The target is thioredoxin from Prevotella sp. P3-122, a member of a family of small proteins best known for reducing disulfide bonds in other proteins. The binder is a nanobody, a single antibody domain that reaches its target mainly through three loops, CDR1, CDR2 and CDR3. Every structure and every verdict on binding described here comes from computation, and none has been measured in a laboratory. Residues are numbered sequentially along each chain as shown, not by an antibody numbering scheme.

Target, thioredoxin: MALVMQAQRVEVRYFHGKQRCITCRSIEKCAKEVLDESFASWQKNKKIGMKVIDFSTEQGKPVAADHKVSFSSLFIVKIDKNGKETRTDLTRQGFQYAKRNPAEFKKIVKEEITKALK
Starting nanobody: QVQLVESGGGLVQAGGSLRLSCAASGATDKVLFMTWFRQAPGKEREFVAAVNLYADITTYLPSVKGRFTISRDNAKNTVYLQMSSLKPEDTAVYYCGGITTSLTLKASAYDYWGQGTQVTVSS

Computed backbone of the complex, before any changes:
């Protein structure tokens, strides 16, 4: 029986709680749009996916704790063939740009996903 | 780099009020949250309150909620902690902290700290 080597993949992780501010929702919207507009084929082949984690739930609390977050956050996560994660935190850039200049935030998200795929 | 300077501490009677200030300077655009922690003698730094610098989002320690209000003045790069109905157990050194990534309640994760300001509440 041959060992199955997992291919590397990218996961966009958006964390939120009960408080859903306009900027928080804009961050999530921008991330989804980048995936749909620029990475549709990668989503179809499951090399890129998005997870939305509600850390106010019992299911979401441990995931949020592992990322050391207690507040709306966005990460680009590269997962290598051994399951090792490299996490890039884009939360600050989301609050800076997602509402006021969504084109700039989407550019940043696209660039970081592209870097993670290399 | 970011520099944080606290002010406004002092001695006050129980039931009284104080307003703490934290003035930020330097590369402040990379700070996402400004926070207040406090440290009583012989205890670890305890999270008190945080404000997001880009959205109207605040978080409080449950025991101070309703008595303390965190706010910000964007034009002055300053964050305030308005403390009301003060109790002797609020006695501590209050520290302003800044974090460039997602908010955490663990003091060890903070990138920037002020030197602290003493608040003493007499009974």

In its modelled pose, the starting design lays its three loops over neighboring parts of the target. CDR1 meets a helix: the backbones of Asp29 and Lys30 hydrogen-bond to the target's Arg92, that of Asp29 also to Gln96, and Leu32 rests against Thr91, Arg92 and Phe95. Phe33, also in CDR1, covers the target's Phe71. In CDR2, Asn52, Tyr54 and Ala55 gather around the target's Phe95, Tyr54 also hydrogen-bonds to Gln96, and Ile57 sits against Cys21 and Phe71. CDR3 follows the target's loop from Lys68 to Ser73. There Ser102 touches Val69 and hydrogen-bonds to Ser73, Asp89 and Thr91, while Leu103 covers Phe71 and pairs with Ser70 through its backbone.

The first variant makes two changes in CDR3, S102P + T104A. Its predicted binding is reduced, so the starting design remains the best design so far. Ser102 is richly engaged, with hydrogen bonds to three target residues, whereas Thr104 only grazes the target's Lys68 and Ser70. Proline has no hydroxyl group with which to replace serine's hydrogen bonds, which may be part of the cost. The variant's pose is too uncertain to show its new contacts, and the two changes cannot be judged separately.

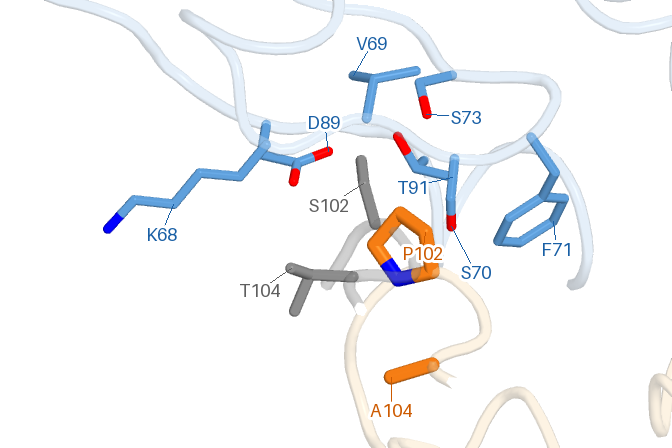
S102P + T104A in CDR3, with the old side chains in gray, the new ones in orange and the target's residues, including Val69, Ser73, Asp89 and Thr91, in blue. These views use one predicted model apiece and draw its polar contacts as dashes; the text goes by what most predictions agree on, which may be fewer bonds.

Next comes L103W, a change to the neighboring CDR3 residue. Predicted binding is essentially unchanged, and the starting design is kept. Leu103 covers the target's Phe71 and its backbone bonds with Ser70; in the model Trp103 leans on Ser70 instead, without those hydrogen bonds. The larger aromatic surface perhaps offsets what is lost, leaving no net gain.

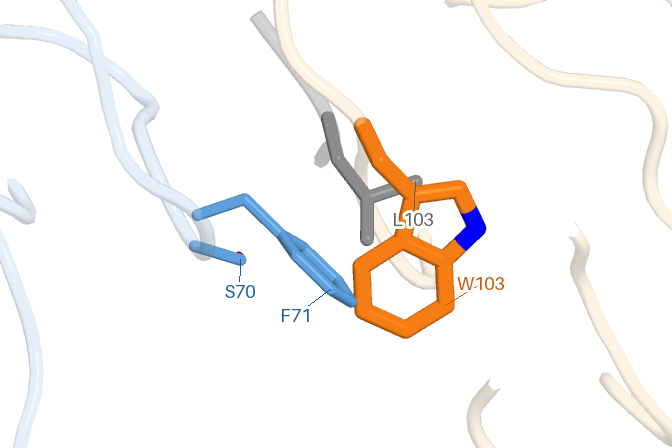
L103W in CDR3, beside the target's Ser70 and Phe71.

The third variant, K30W, turns to CDR1 and is inferior by the score, so it is set aside. Lys30 reaches the target's Arg92 through its backbone, a bond that does not strictly depend on the side chain. The bulk of tryptophan may be awkward here, but the model places the variant too loosely for its contacts to confirm this.

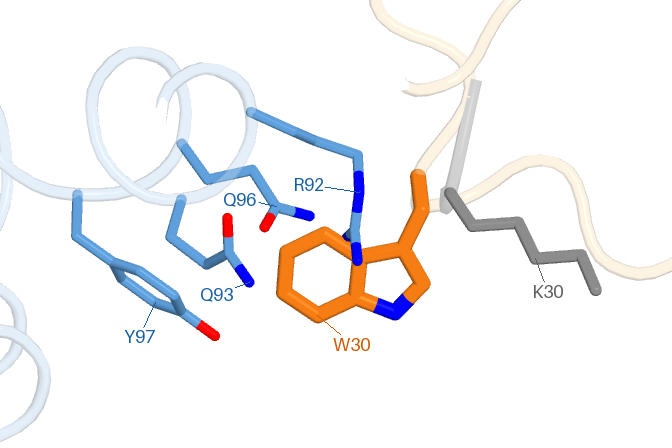
K30W in CDR1, laid onto the earlier design's pose, near the target's Arg92 and Gln96.

At the same position, K30R is computed to bind about as well as the best design so far, which therefore stays in place. Arginine keeps lysine's positive charge and its long, flexible shape, so a small effect is plausible. Again there is no dependable view of the new side chain, and whether the backbone bond to the target's Arg92 survives is unknown.

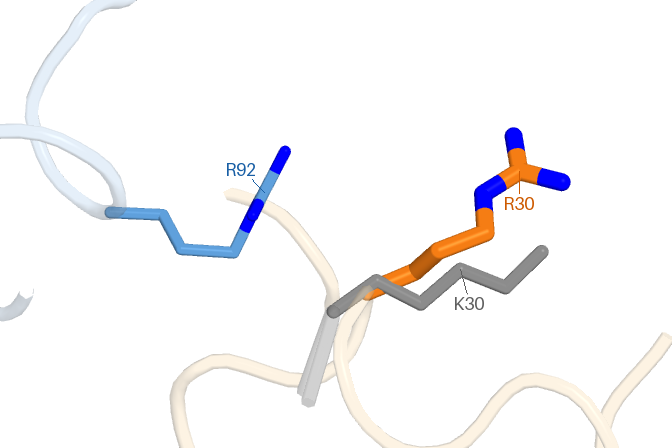
K30R in CDR1, beside the target's Arg92.

In CDR2, N52L replaces a polar side chain with a greasy one of similar size. The variant is expected to be a weaker binder, and the change is not carried forward. Asn52 lies against the target's Phe95, where a hydrophobic residue might look like a natural partner. The prediction says otherwise, and without a trustworthy pose for Leu52 the contacts do not explain why.

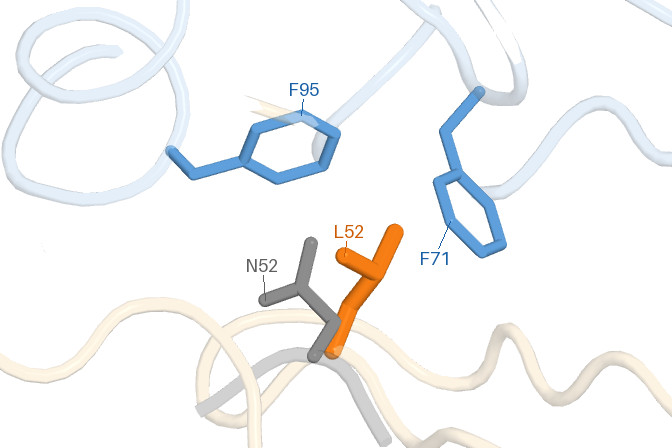
N52L in CDR2, with the target's Phe71 and Phe95.

I57V trims a single carbon from another CDR2 side chain. Predicted binding is improved, and this variant becomes the best design so far. Ile57 touches the target's Cys21 and Phe71, and Val57 touches the same two residues. The slightly smaller side chain may simply fit better between them, though the list of contacts, being identical, cannot show it.

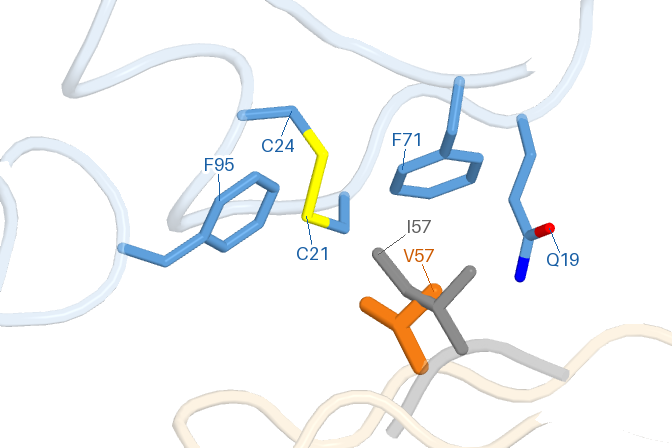
I57V in CDR2, facing the target's Cys21 and Phe71.

With Val57 in place, N52D returns to position 52. It is computed to be strongly unfavorable, and the best design so far does not change. Aspartate is close to asparagine in size but carries a negative charge, and that charge is probably unwelcome against the aromatic ring of the target's Phe95. The variant's own contacts cannot be read with confidence.

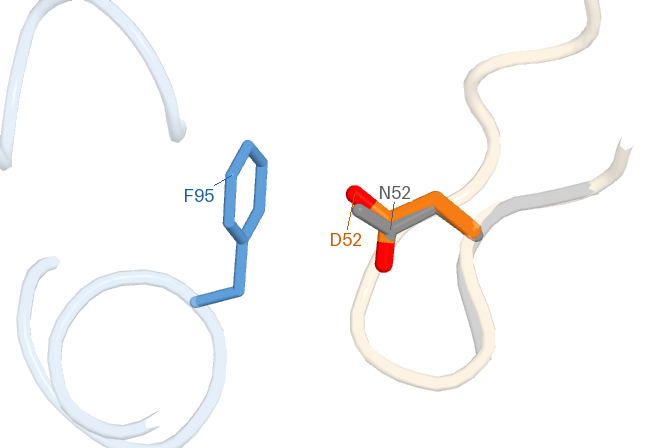
N52D in CDR2, laid onto the earlier design's pose, against the target's Phe95.

T104R gives CDR3 a long, charged side chain where Thr104 had only grazed the target's Lys68 and Ser70. Predicted binding is about the same, and the change is not kept. Arg104 does make new contacts: it lies along Lys68 and hydrogen-bonds to that residue's backbone. It also brings one positive charge close to another, which may cancel the benefit. Nearby, Ser102 loses its contact with Val69, and Leu103 loses its backbone pairing with Ser70.

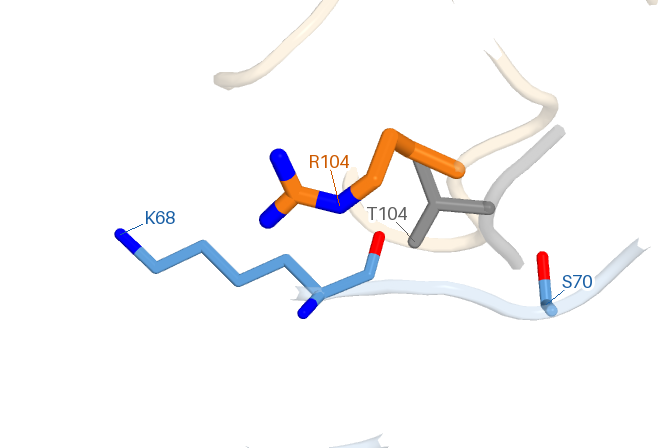
T104R in CDR3, near the target's Lys68 and Ser70.

The same position then receives an aromatic residue, T104Y. This variant is superior by a large margin in the prediction, and it becomes the best design so far. Tyr104 rests on the target's Lys68 and Val69, a broad contact that threonine did not make. Unlike arginine, tyrosine brings this extra surface without a positive charge beside Lys68, a likely advantage. The backbone of Thr100, also in CDR3, gains a hydrogen bond to Arg92.

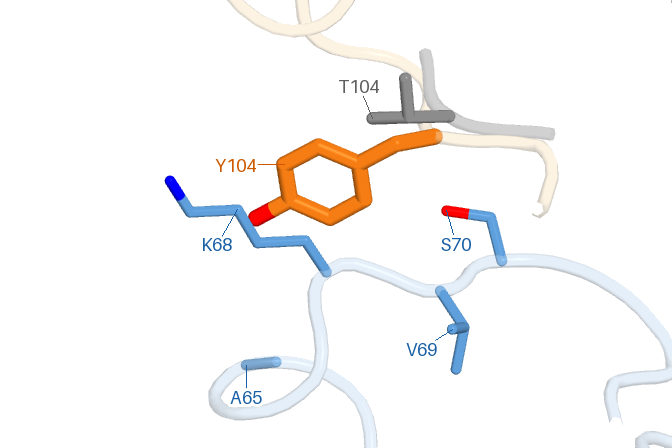
T104Y in CDR3, with the target's Lys68, Val69 and Ser70.

N52L is now tried again, this time alongside Val57 and Tyr104. Predicted binding is much reduced, and Asn52 is retained. Here the model does show the new side chain, and Leu52 still touches the target's Phe95, just as asparagine did. The differences lie elsewhere: Ala55 comes away from Phe95, and the backbone hydrogen bonds from Thr100 to Arg92 and from Ser102 to Asp89 disappear, while Ser102 gains only a contact with Thr91. Keeping the contact with Phe95 is evidently not enough; leucine seems to disturb the arrangement around it.

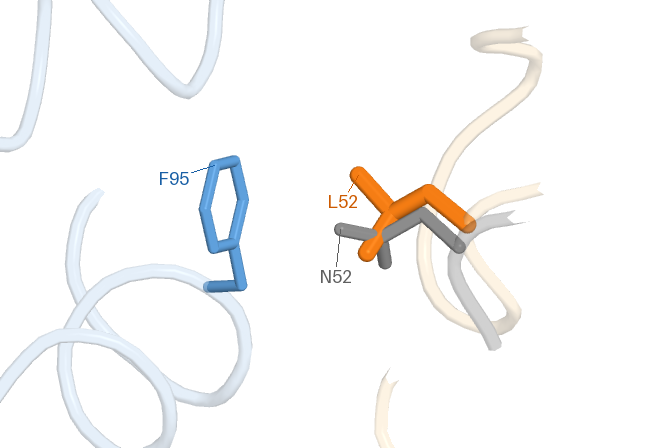
N52L in CDR2 of the updated design, against the target's Phe95.

The next variant pairs a CDR1 change with a CDR3 change, D29L + L103W. Together they are computed to be favorable, and both are carried forward. Leu29 only brushes the target's Arg92, much as Asp29 did. Trp103 moves from Phe71 to Lys68, and Ser102 takes over at the center of the loop, pairing with Ser70 through its backbone, hydrogen-bonding to Ser70's backbone through its side chain, and covering Phe71. Some contacts are given up, including that of Thr100 with Arg92. L103W had no clear effect in the starting design, but that design lacked Tyr104 and Val57, so the gain cannot be assigned to either change.

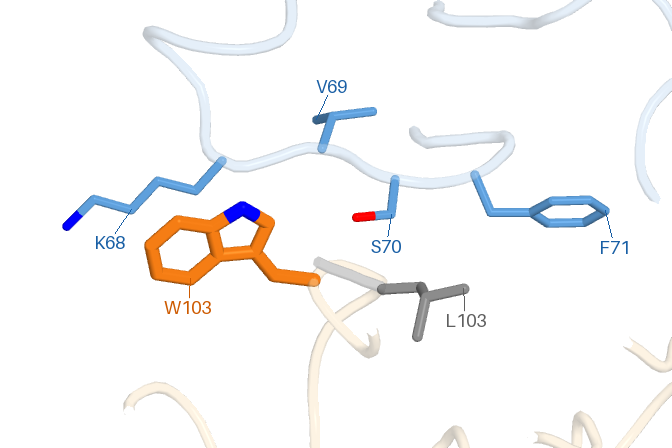
L103W from the pair D29L + L103W, with the target's Lys68, Val69, Ser70 and Phe71.

S102A tests the serine that now holds this central place. The variant is expected to be a weaker binder, so Ser102 stays. Alanine still pairs with the target's Ser70 through its backbone and still covers Phe71. What it lacks is the hydroxyl group, and with it go the side-chain hydrogen bonds to Ser73 and to the backbone of Ser70. Their loss is a reasonable explanation for the drop.

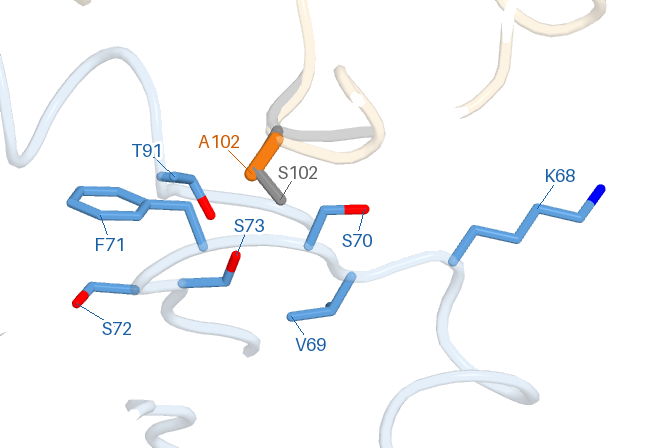
S102A in CDR3, among the target's Ser70, Phe71 and Ser73.

L105D, a little further along CDR3, exchanges a greasy side chain for an acidic one. Predicted binding is improved, and the variant becomes the best design so far. Leu105 had hardly met the target's Ser70, while Asp105 hydrogen-bonds to it. A polar partner for a polar serine is a sensible reading of the gain, which comes even though Leu32 loses its contact with Arg92.

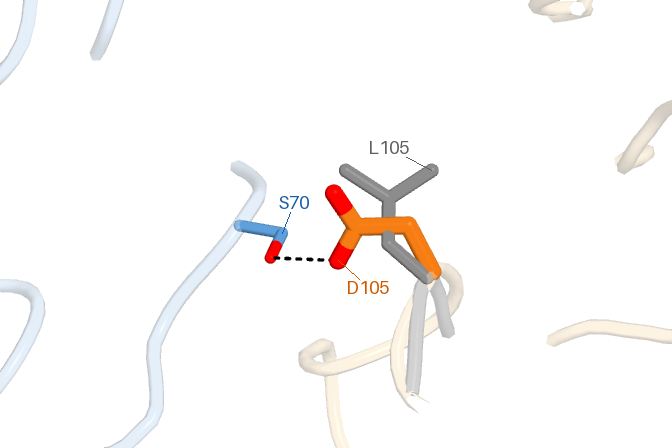
L105D in CDR3, beside the target's Ser70.

Y54W + Y104H alters two tyrosines at once, one in CDR2 and one in CDR3. The pair is computed to be highly unfavorable, and both tyrosines are kept. Tyr54 lies on the target's Phe95 and Gln96, and Tyr104 now covers Ser70 and Phe71. The modelled pose of the variant is too unsure to reveal what replaces these contacts, and nothing separates the effect of one change from that of the other.

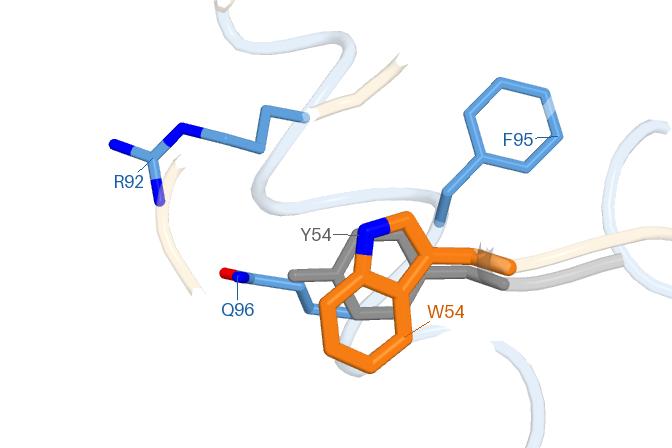
Y54W from the pair Y54W + Y104H, near the target's Arg92, Phe95 and Gln96.

S102I puts a bulky, greasy side chain in place of the central serine. Predicted binding falls sharply, and the change is rejected. Ser102 hydrogen-bonds through its side chain to Ser73 and to the backbones of Ser70 and Phe71. Isoleucine can form none of these side-chain bonds, and its extra size may make matters worse, though its actual placement remains unclear.

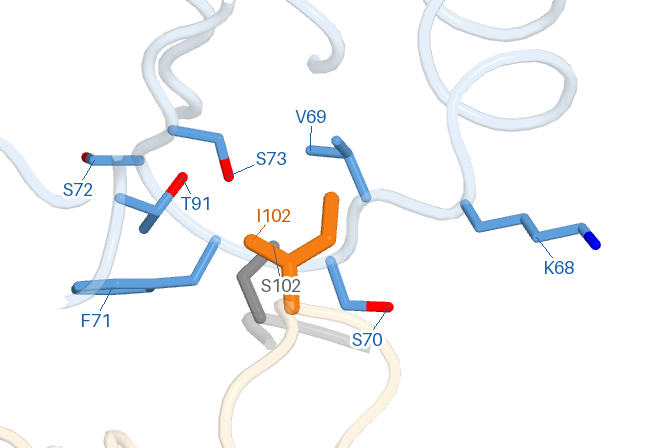
S102I in CDR3, laid onto the earlier design's pose, with the target's Ser70, Phe71 and Ser73.

K30S + D105R shortens a CDR1 side chain and reverses the charge at a CDR3 position. The variant is inferior by the score, and Lys30 and Asp105 remain. Lys30 rests on the target's Arg92, which Ser30 hardly reaches. Asp105 hydrogen-bonds to Ser70, whereas Arg105 finds no lasting contact. Tyr104 also leaves Phe71, and a new backbone hydrogen bond from Leu29 to Arg92 does not make up for these losses in the prediction. How much each change contributes is unknown.

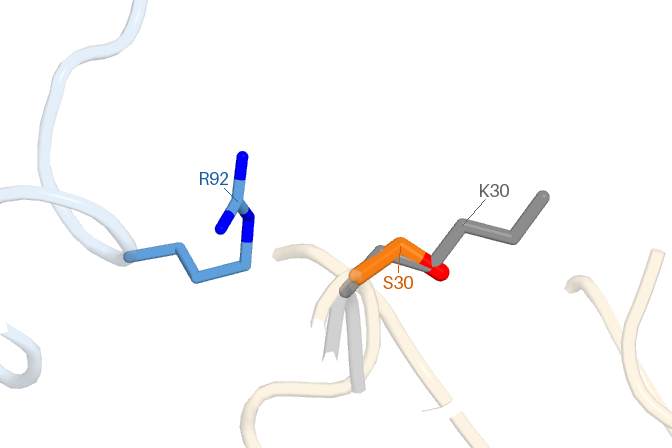
K30S from the pair K30S + D105R, beside the target's Arg92.

The overall best design is therefore the one that carries D29L, I57V, L103W, T104Y and L105D, and it is predicted to bind much better than the starting nanobody.

Final nanobody: QVQLVESGGGLVQAGGSLRLSCAASGATLKVLFMTWFRQAPGKEREFVAAVNLYADVTTYLPSVKGRFTISRDNAKNTVYLQMSSLKPEDTAVYYCGGITTSWYDKASAYDYWGQGTQVTVSS

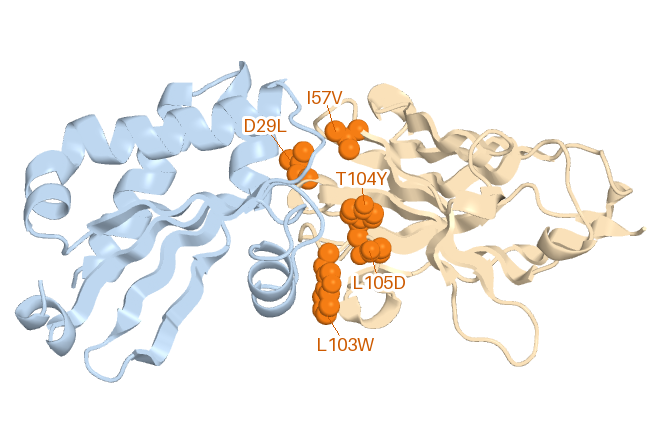
The whole final complex, with the target in pale blue, the binder in pale orange and the side chains that differ from the start shown as orange spheres.

Taken together, the predictions favor a binder that treats this site as two aromatic patches, the target's Phe95 and Phe71, joined to a polar loop that runs from Lys68 to Ser73. CDR3 carries most of the improvement. Position 102 calls for a small side chain that can hydrogen-bond: serine outperforms alanine and isoleucine, and proline also did worse, though in company with another change. Position 104 favors tyrosine, whose broad, uncharged surface suits the loop; arginine there gains contacts but no predicted advantage, perhaps because Lys68 is also positive. Position 105 favors aspartate, which can bond with Ser70, over leucine, and arginine fared worse in a paired change. Tryptophan at position 103 is neutral in the starting design and part of a favorable pair later, so its own value is still open, as is that of leucine at position 29.

In CDR2, asparagine at position 52 is best left alone. Leucine did worse in two different designs and aspartate much worse, so neither added grease nor negative charge is favored against Phe95. Valine is preferred to isoleucine at position 57, between Cys21 and Phe71. Tyr54 covers Phe95 and Gln96 and looks worth keeping, but it was altered only together with Tyr104. In CDR1, position 30 tolerates lysine or arginine, while tryptophan is disfavored and serine is doubtful, having been tried only in a pair. Leu32, Phe33 and Ala55 also touch the aromatic patches, but they were never changed, so their importance is inferred from contacts alone.